User: What surface does this nanobody cover on its target, holo-[acyl-carrier-protein] synthase from Actinomycetota?

Target sequence: MIGLGIDAVEVDRFRRTLARTPGIRARLFTPAELEYVSAKADPAPSLAARFAAREAVMKALGVGLGAFGFHDVSVMVETSGQPRLLVSGRAAELSDAAGVTRWHLSITHVDLVAIAAAAAL

Starting nanobody: EVQLVESGGGLVQPGRSLTLSCAASGSTEGVPFMGWYRQAPGKQRELVAAIVVVRTYYADSVKGRFTISRDNAKNSIYLQMNSLRPEDTALYYCARKDDWGDPDAYWGQGTQVTVSS

Here is the predicted structure of the unmutated complex.
């Protein structure tokens, strides 16, 4: 295992941030991520988990703030319901340079908190 | 057009405190990145502290001494600097970014902090 990152995001605070600025979702999340949550009555827990996943990847690679863009890391959900990381652009370059050949992702959210763990292998 | 104006710099003795302010010409609500950088003579500009969405970040050299905060009603961010050291002497810049990885930031003009006996 090359690295492990974990991050937790307080859901209510994240929901308030999303509500205050209509454009922030597109700045943070990919169109595919936004499409996935579009049918949800309350997308905030799922989006908070996806933000946490980006932070978890940054920690797993040991890179500083700003090393890759918001859209360079995203979460897709397989038909099974299992979340997977998509790593692209600058994040993919950093991942490859670190010798990472695969990623494992686990995400969960409860009423108060969303958690993501990212393992670089 | 976004304008950022820093204030609060000055000359202080080691161990003292200062508060820096950065006022933005437009709303800072939902801006994904607002932060403070500093540049000492002959050195590269370095990140000091940032607010990224709901998270705060600090350079290792300032953790426990500096605190970044935001007041959305005033479209402002602040940097509380405690236990100042001569090594903190620098020109401090406020920055705004639309993406944390964006090399093109909106910058203020800077405010000088000098820590000297």

Advisor: It covers a mostly helical face, with a neighbouring strand and loops. The target offers hydrophobic side chains there, including F14, L28, F51, L65 and F70, alongside acidic D7 and E55 and basic R20 and R27. All structures here are computed rather than measured, as is every verdict on whether an edit strengthens, weakens or maintains binding.

User: With the starting nanobody as the baseline, what does D99L do in the first round?

Advisor: D99L is predicted to bind worse. The aspartate in CDR3 rests against target G69 and F70 and hydrogen bonds to the F70 backbone. A leucine side chain cannot make that bond, a plausible cost, though the variant has no reliable modelled position.

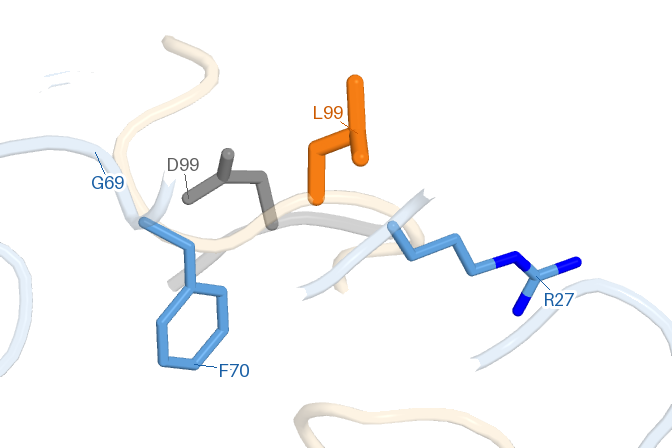
Binder edit D99L near target R27, G69 and F70, with the old side chain gray, the new one orange and target residues blue. In every panel, a dashed line is a polar contact in that particular model; the text follows the consensus of the predictions, so the two can differ.

User: What about V54L, in CDR2?

Advisor: Predicted binding is worse with V54L. Valine lies against target R13 and F14, and its backbone hydrogen bonds to R13. The longer leucine may not fit that spacing, but its placement is too uncertain to tell.

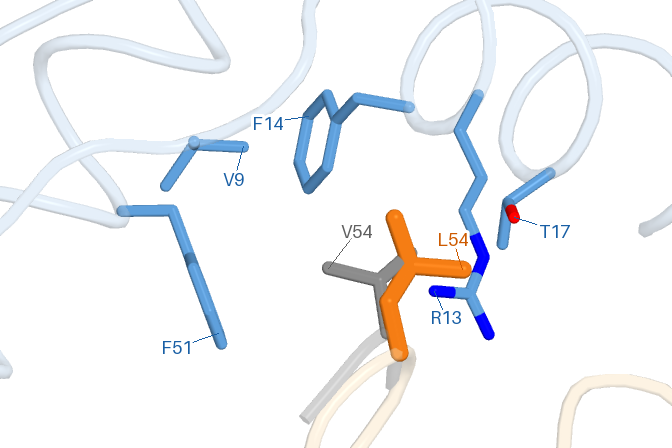
Binder edit V54L with target V9, R13, F14, T17 and F51.

User: And G30T, in CDR1?

Advisor: G30T is predicted to bind about as well as the baseline and is not kept. Glycine only grazes target T21, I24 and R27. Threonine settles against T21, but binder W100 loses its packing with target R54 and E55, so gain and loss may cancel.

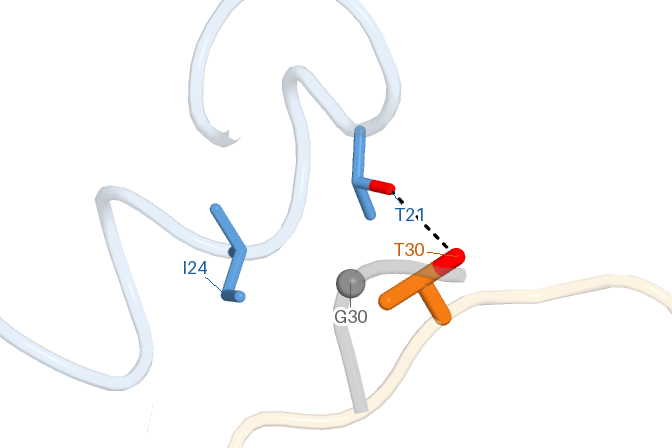
Binder edit G30T beside target T21 and I24.

User: How does R55L fare?

Advisor: R55L is predicted to bind worse. This CDR2 arginine forms a salt bridge with target D7 and a hydrogen bond to the backbone of target A8, despite the target's positive K59 nearby. No dependable structure emerges for leucine, but its side chain can supply neither polar interaction.

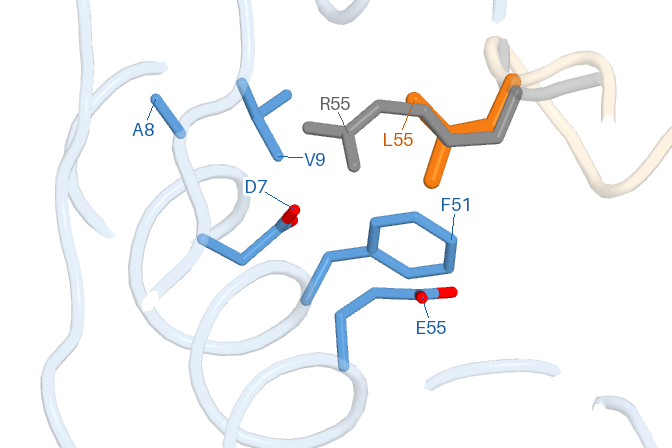
Binder edit R55L with target D7, A8, V9, F51 and E55.

User: What happens with Y57F?

Advisor: The prediction for Y57F is worse binding. The CDR2 tyrosine contacts target E55, M58 and L65 and hydrogen bonds to E55. Phenylalanine lacks only the hydroxyl, which suggests that bond matters, although the edited complex cannot be modelled with confidence.

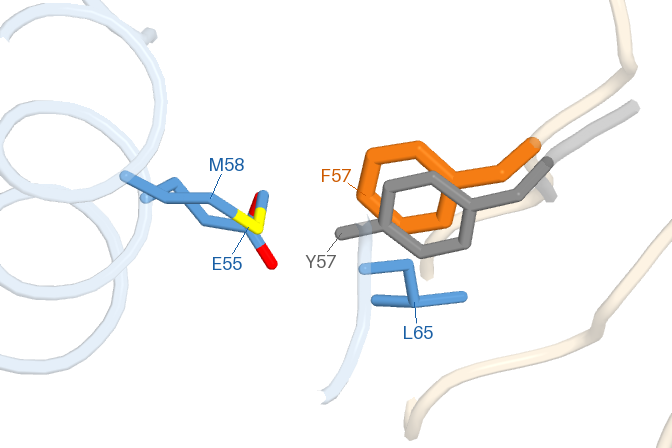
Binder edit Y57F beside target E55, M58 and L65.

User: And Y57E at the same position?

Advisor: Y57E is also expected to bind worse. Its geometry is uncertain, but glutamate gives up the ring that meets target M58 and L65, and would probably bring a negative charge close to target E55.

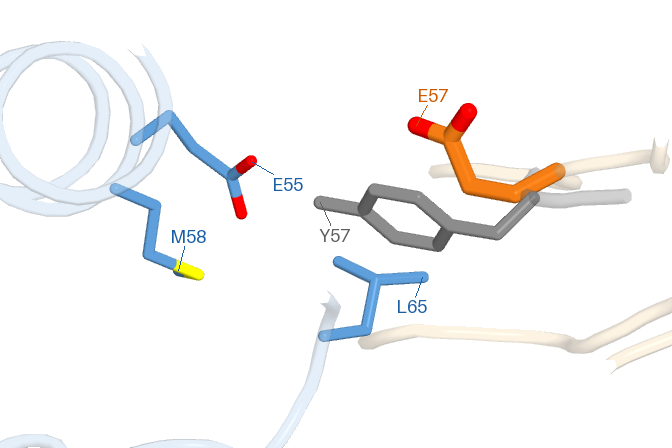
Binder edit Y57E beside target E55, M58 and L65.

User: What does E29F do in CDR1?

Advisor: E29F is predicted to bind worse. Glutamate lies along target R20 and forms a salt bridge with it. Phenylalanine cannot pair charges that way, and the prediction is too unsure to show what it does instead.

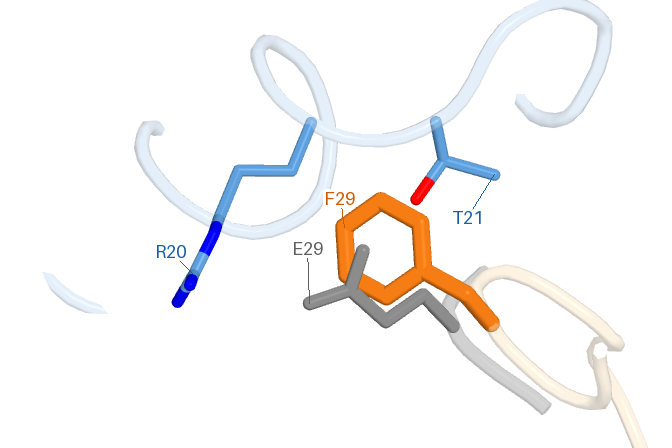
Binder edit E29F near target R20 and T21.

User: What if R55D reverses the charge in CDR2?

Advisor: With R55D, the nanobody is predicted to bind worse. Aspartate replaces the partner of target D7 with a like charge and cannot donate a hydrogen bond to target A8. Repulsion is a reasonable inference, with no trustworthy structure to confirm it.

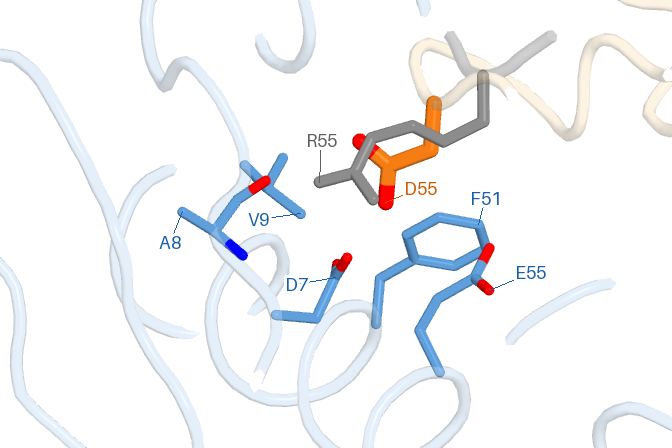
Binder edit R55D with target D7, A8, V9, F51 and E55.

User: How does the round with F33P go?

Advisor: Worse binding is predicted for F33P. The CDR1 phenylalanine leans on target L65. Proline removes the aromatic ring and restricts the backbone, and either could matter, since the variant's placement is unresolved.

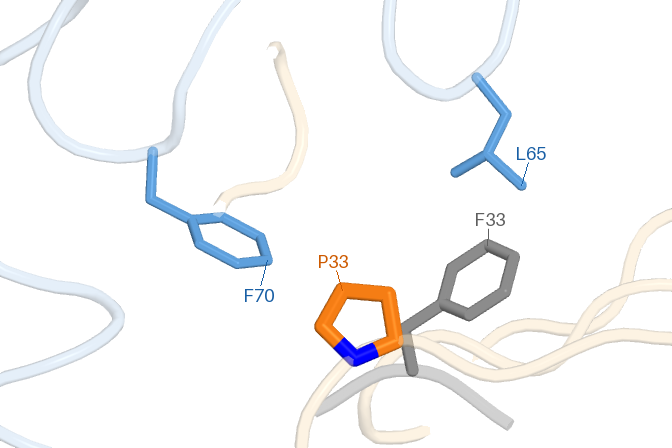
Binder edit F33P near target L65 and F70.

User: What about D98Y, in CDR3?

Advisor: D98Y is predicted to bind better and becomes the baseline. Aspartate's salt bridge with target R27 gives way to tyrosine packing against that arginine, and binder R96 no longer sits close to R27. Aromatic rings suit arginine's flat, charged end, so the new packing and reduced repulsion may both contribute.

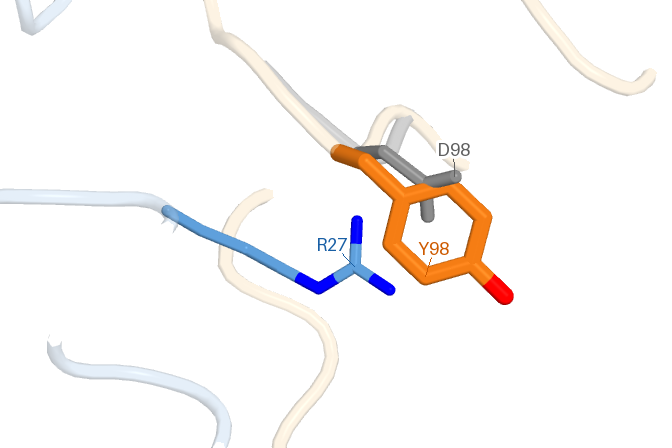
Binder edit D98Y beside target R27.

User: On that baseline, what does Y57K do?

Advisor: Y57K is predicted to bind far worse. Lysine turns the hydrogen bond with target E55 into a salt bridge and still touches target L65, so the contacts do not explain the large drop. Together with Y57F and Y57E, it suggests the site favors ring and hydroxyl combined.

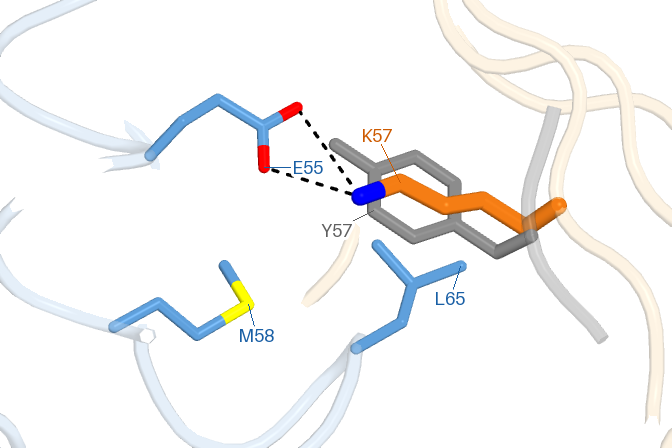
Binder edit Y57K beside target E55, M58 and L65.

User: And D99N?

Advisor: Modelled binding is worse for D99N. Asparagine keeps the contact with target G69 and the hydrogen bond to the target F70 backbone, but loses the packing against F70. That bond alone seems insufficient, and aspartate's charge or exact fit may matter too.

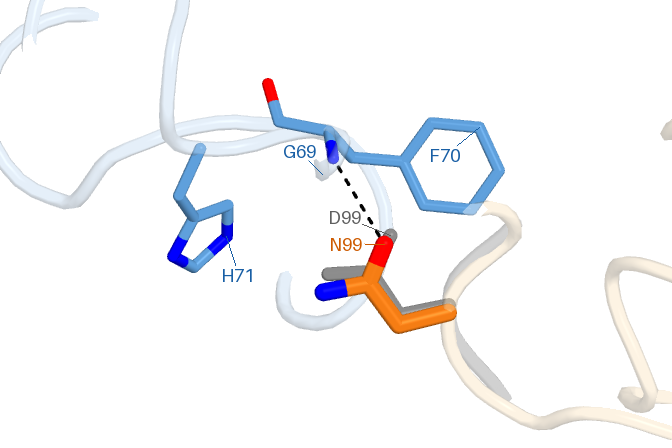
Binder edit D99N with target G69, F70 and H71.

User: How does D99I compare with the baseline?

Advisor: D99I is predicted to bind far worse. Its branched, nonpolar side chain cannot reproduce aspartate's hydrogen bond to target F70 and might distort the binder's loop. No reliable arrangement is available to check either idea.

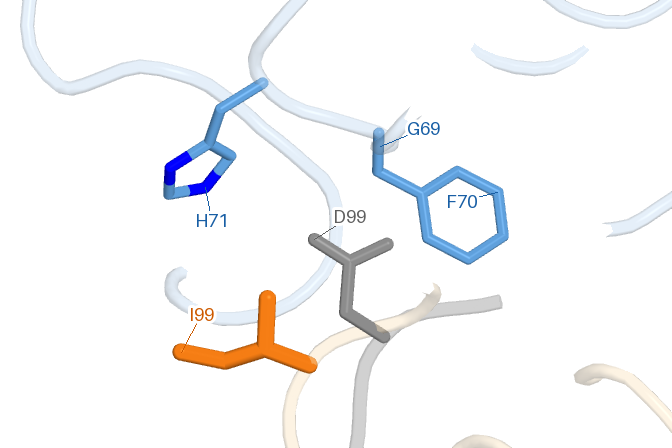
Binder edit D99I with target G69, F70 and H71.

User: What comes of V52F, in CDR2?

Advisor: Far worse binding is predicted for V52F. Phenylalanine retains valine's contacts with target L65 and F70 and also reaches target F51. However, binder D99 loses its packing with target G69, and binder W100 its hydrogen bond to the target F68 backbone. The added bulk may push CDR3 out of position.

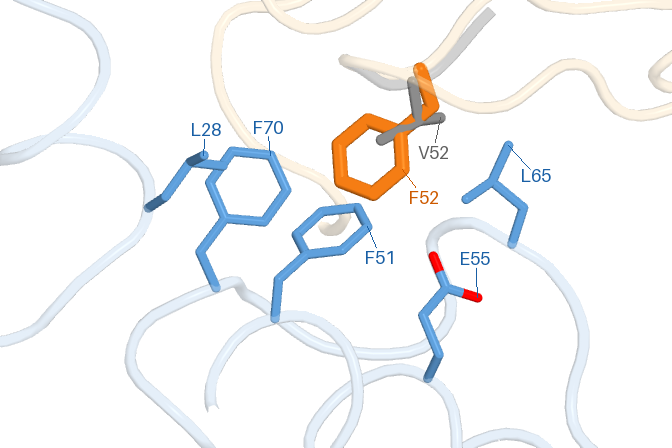
Binder edit V52F among target L28, F51, E55, L65 and F70.

User: What about R55K?

Advisor: R55K is predicted to bind better, and joins D98Y in the baseline. Going into this round, arginine pairs with target D7 but lacks its earlier bond to target A8 and remains near target K59. Lysine keeps the salt bridge, bonds to the A8 backbone and avoids the close like charge, which plausibly explains the gain.

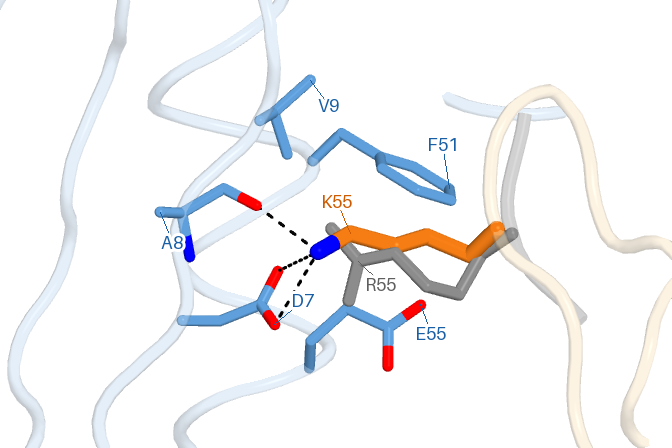
Binder edit R55K with target D7, A8, V9, F51 and E55.

User: What does G101Y do in CDR3?

Advisor: G101Y leaves predicted binding about the same, so the baseline stands. Glycine only brushes target G66, F68 and G69. Tyrosine contacts target F68 and R90, and its backbone hydrogen bonds to that of F68. Binder W100 gains contact with target M58 but loses its own bond to F68, apparently an even trade.

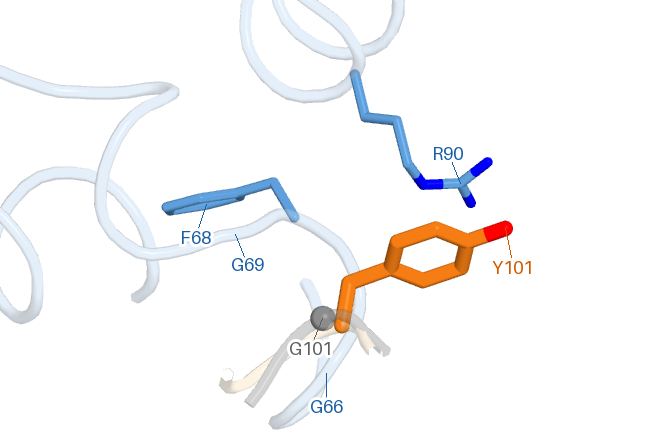
Binder edit G101Y near target G66, F68, G69 and R90.

User: And G101W?

Advisor: G101W is predicted to bind worse. Unlike glycine, tryptophan presses against target G66, F68, G69 and R90, while binder W100 loses its packing with G69. The larger ring may compete with its neighbour for the same target loop.

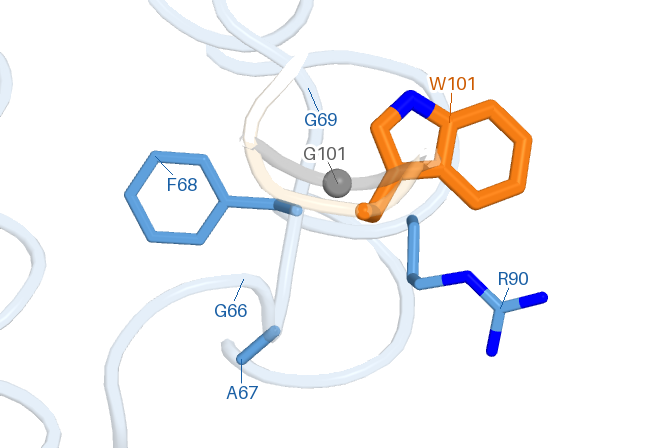
Binder edit G101W near target G66, A67, F68, G69 and R90.

User: How does K55T fare?

Advisor: K55T is predicted to bind about equally well, and lysine stays. Threonine gives up the links to target D7 and A8, instead touching and hydrogen bonding to target E55. A salt bridge thus seems optional here if another suitable polar interaction replaces it.

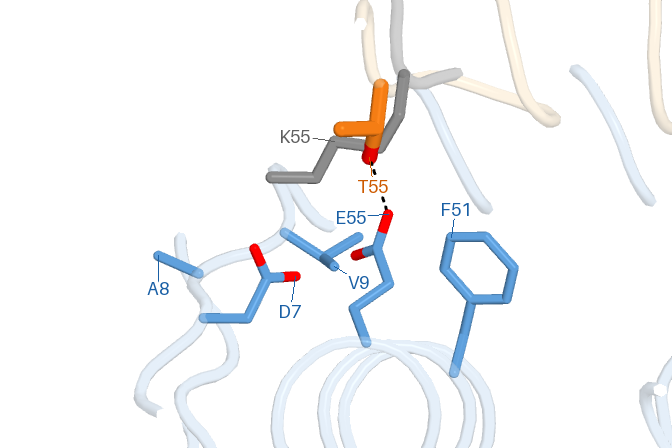
Binder edit K55T with target D7, A8, V9, F51 and E55.

User: What happens with E29D?

Advisor: E29D is predicted to bind better and is carried forward. In this round's baseline, glutamate rests on target T21, without its starting salt bridge to target R20. Aspartate also rests on T21, while binder V53 gains contact with target T17. The shorter side chain may let the loops settle more closely, though its own contacts do not explain the gain.

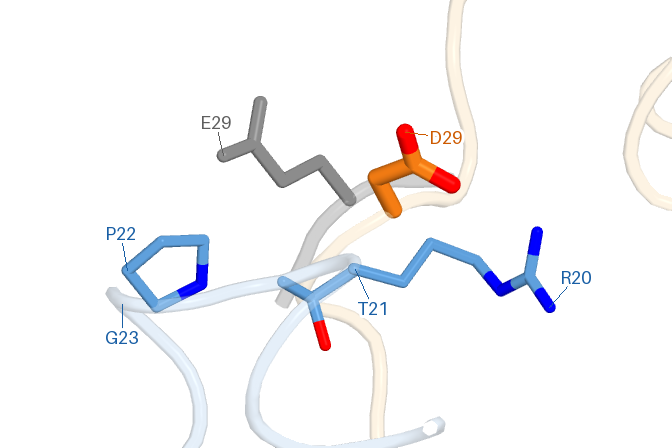
Binder edit E29D near target R20, T21, P22 and G23.

User: Which design is best overall?

Advisor: E29D+R55K+D98Y, which is predicted to bind far better than the start. Its interface is modelled with moderate confidence.

Final sequence: EVQLVESGGGLVQPGRSLTLSCAASGSTDGVPFMGWYRQAPGKQRELVAAIVVVKTYYADSVKGRFTISRDNAKNSIYLQMNSLRPEDTALYYCARKYDWGDPDAYWGQGTQVTVSS

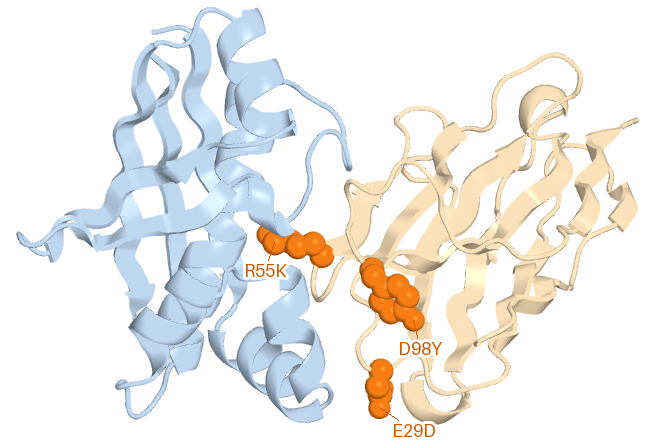
The whole final complex, with the target pale blue, the binder pale orange and the side chains of E29D+R55K+D98Y as orange spheres.

User: What does this target want from a binder?

Advisor: The predictions favor compact hydrophobic side chains in CDR2, where binder V52, V53 and V54 together cover target F14, L28, F51, L65 and F70. Binder P32, F33 and framework L47 extend that patch, and binder W100 spans target R54, E55 and the loop from L65 to F70. The roles of binder P32, L47, V53 and W100 rest on modelled contacts alone, since no round edits them.

Around that patch, they favor tyrosine at binder position 57 for target E55, aspartate at 99 for the target F70 backbone, tyrosine at 98 against target R27, and aspartate at 29 beside target T21. Binder position 55 suits lysine or threonine, which can donate hydrogen bonds around target D7 or E55.

They argue against extra bulk at binder positions 52 and 54, phenylalanine at 29, proline at 33, leucine or aspartate at 55, tryptophan at 101, and even conservative replacements at 57 and 99. An added contact or salt bridge does not ensure better predicted binding, especially when it disturbs a neighbour's hold on the target.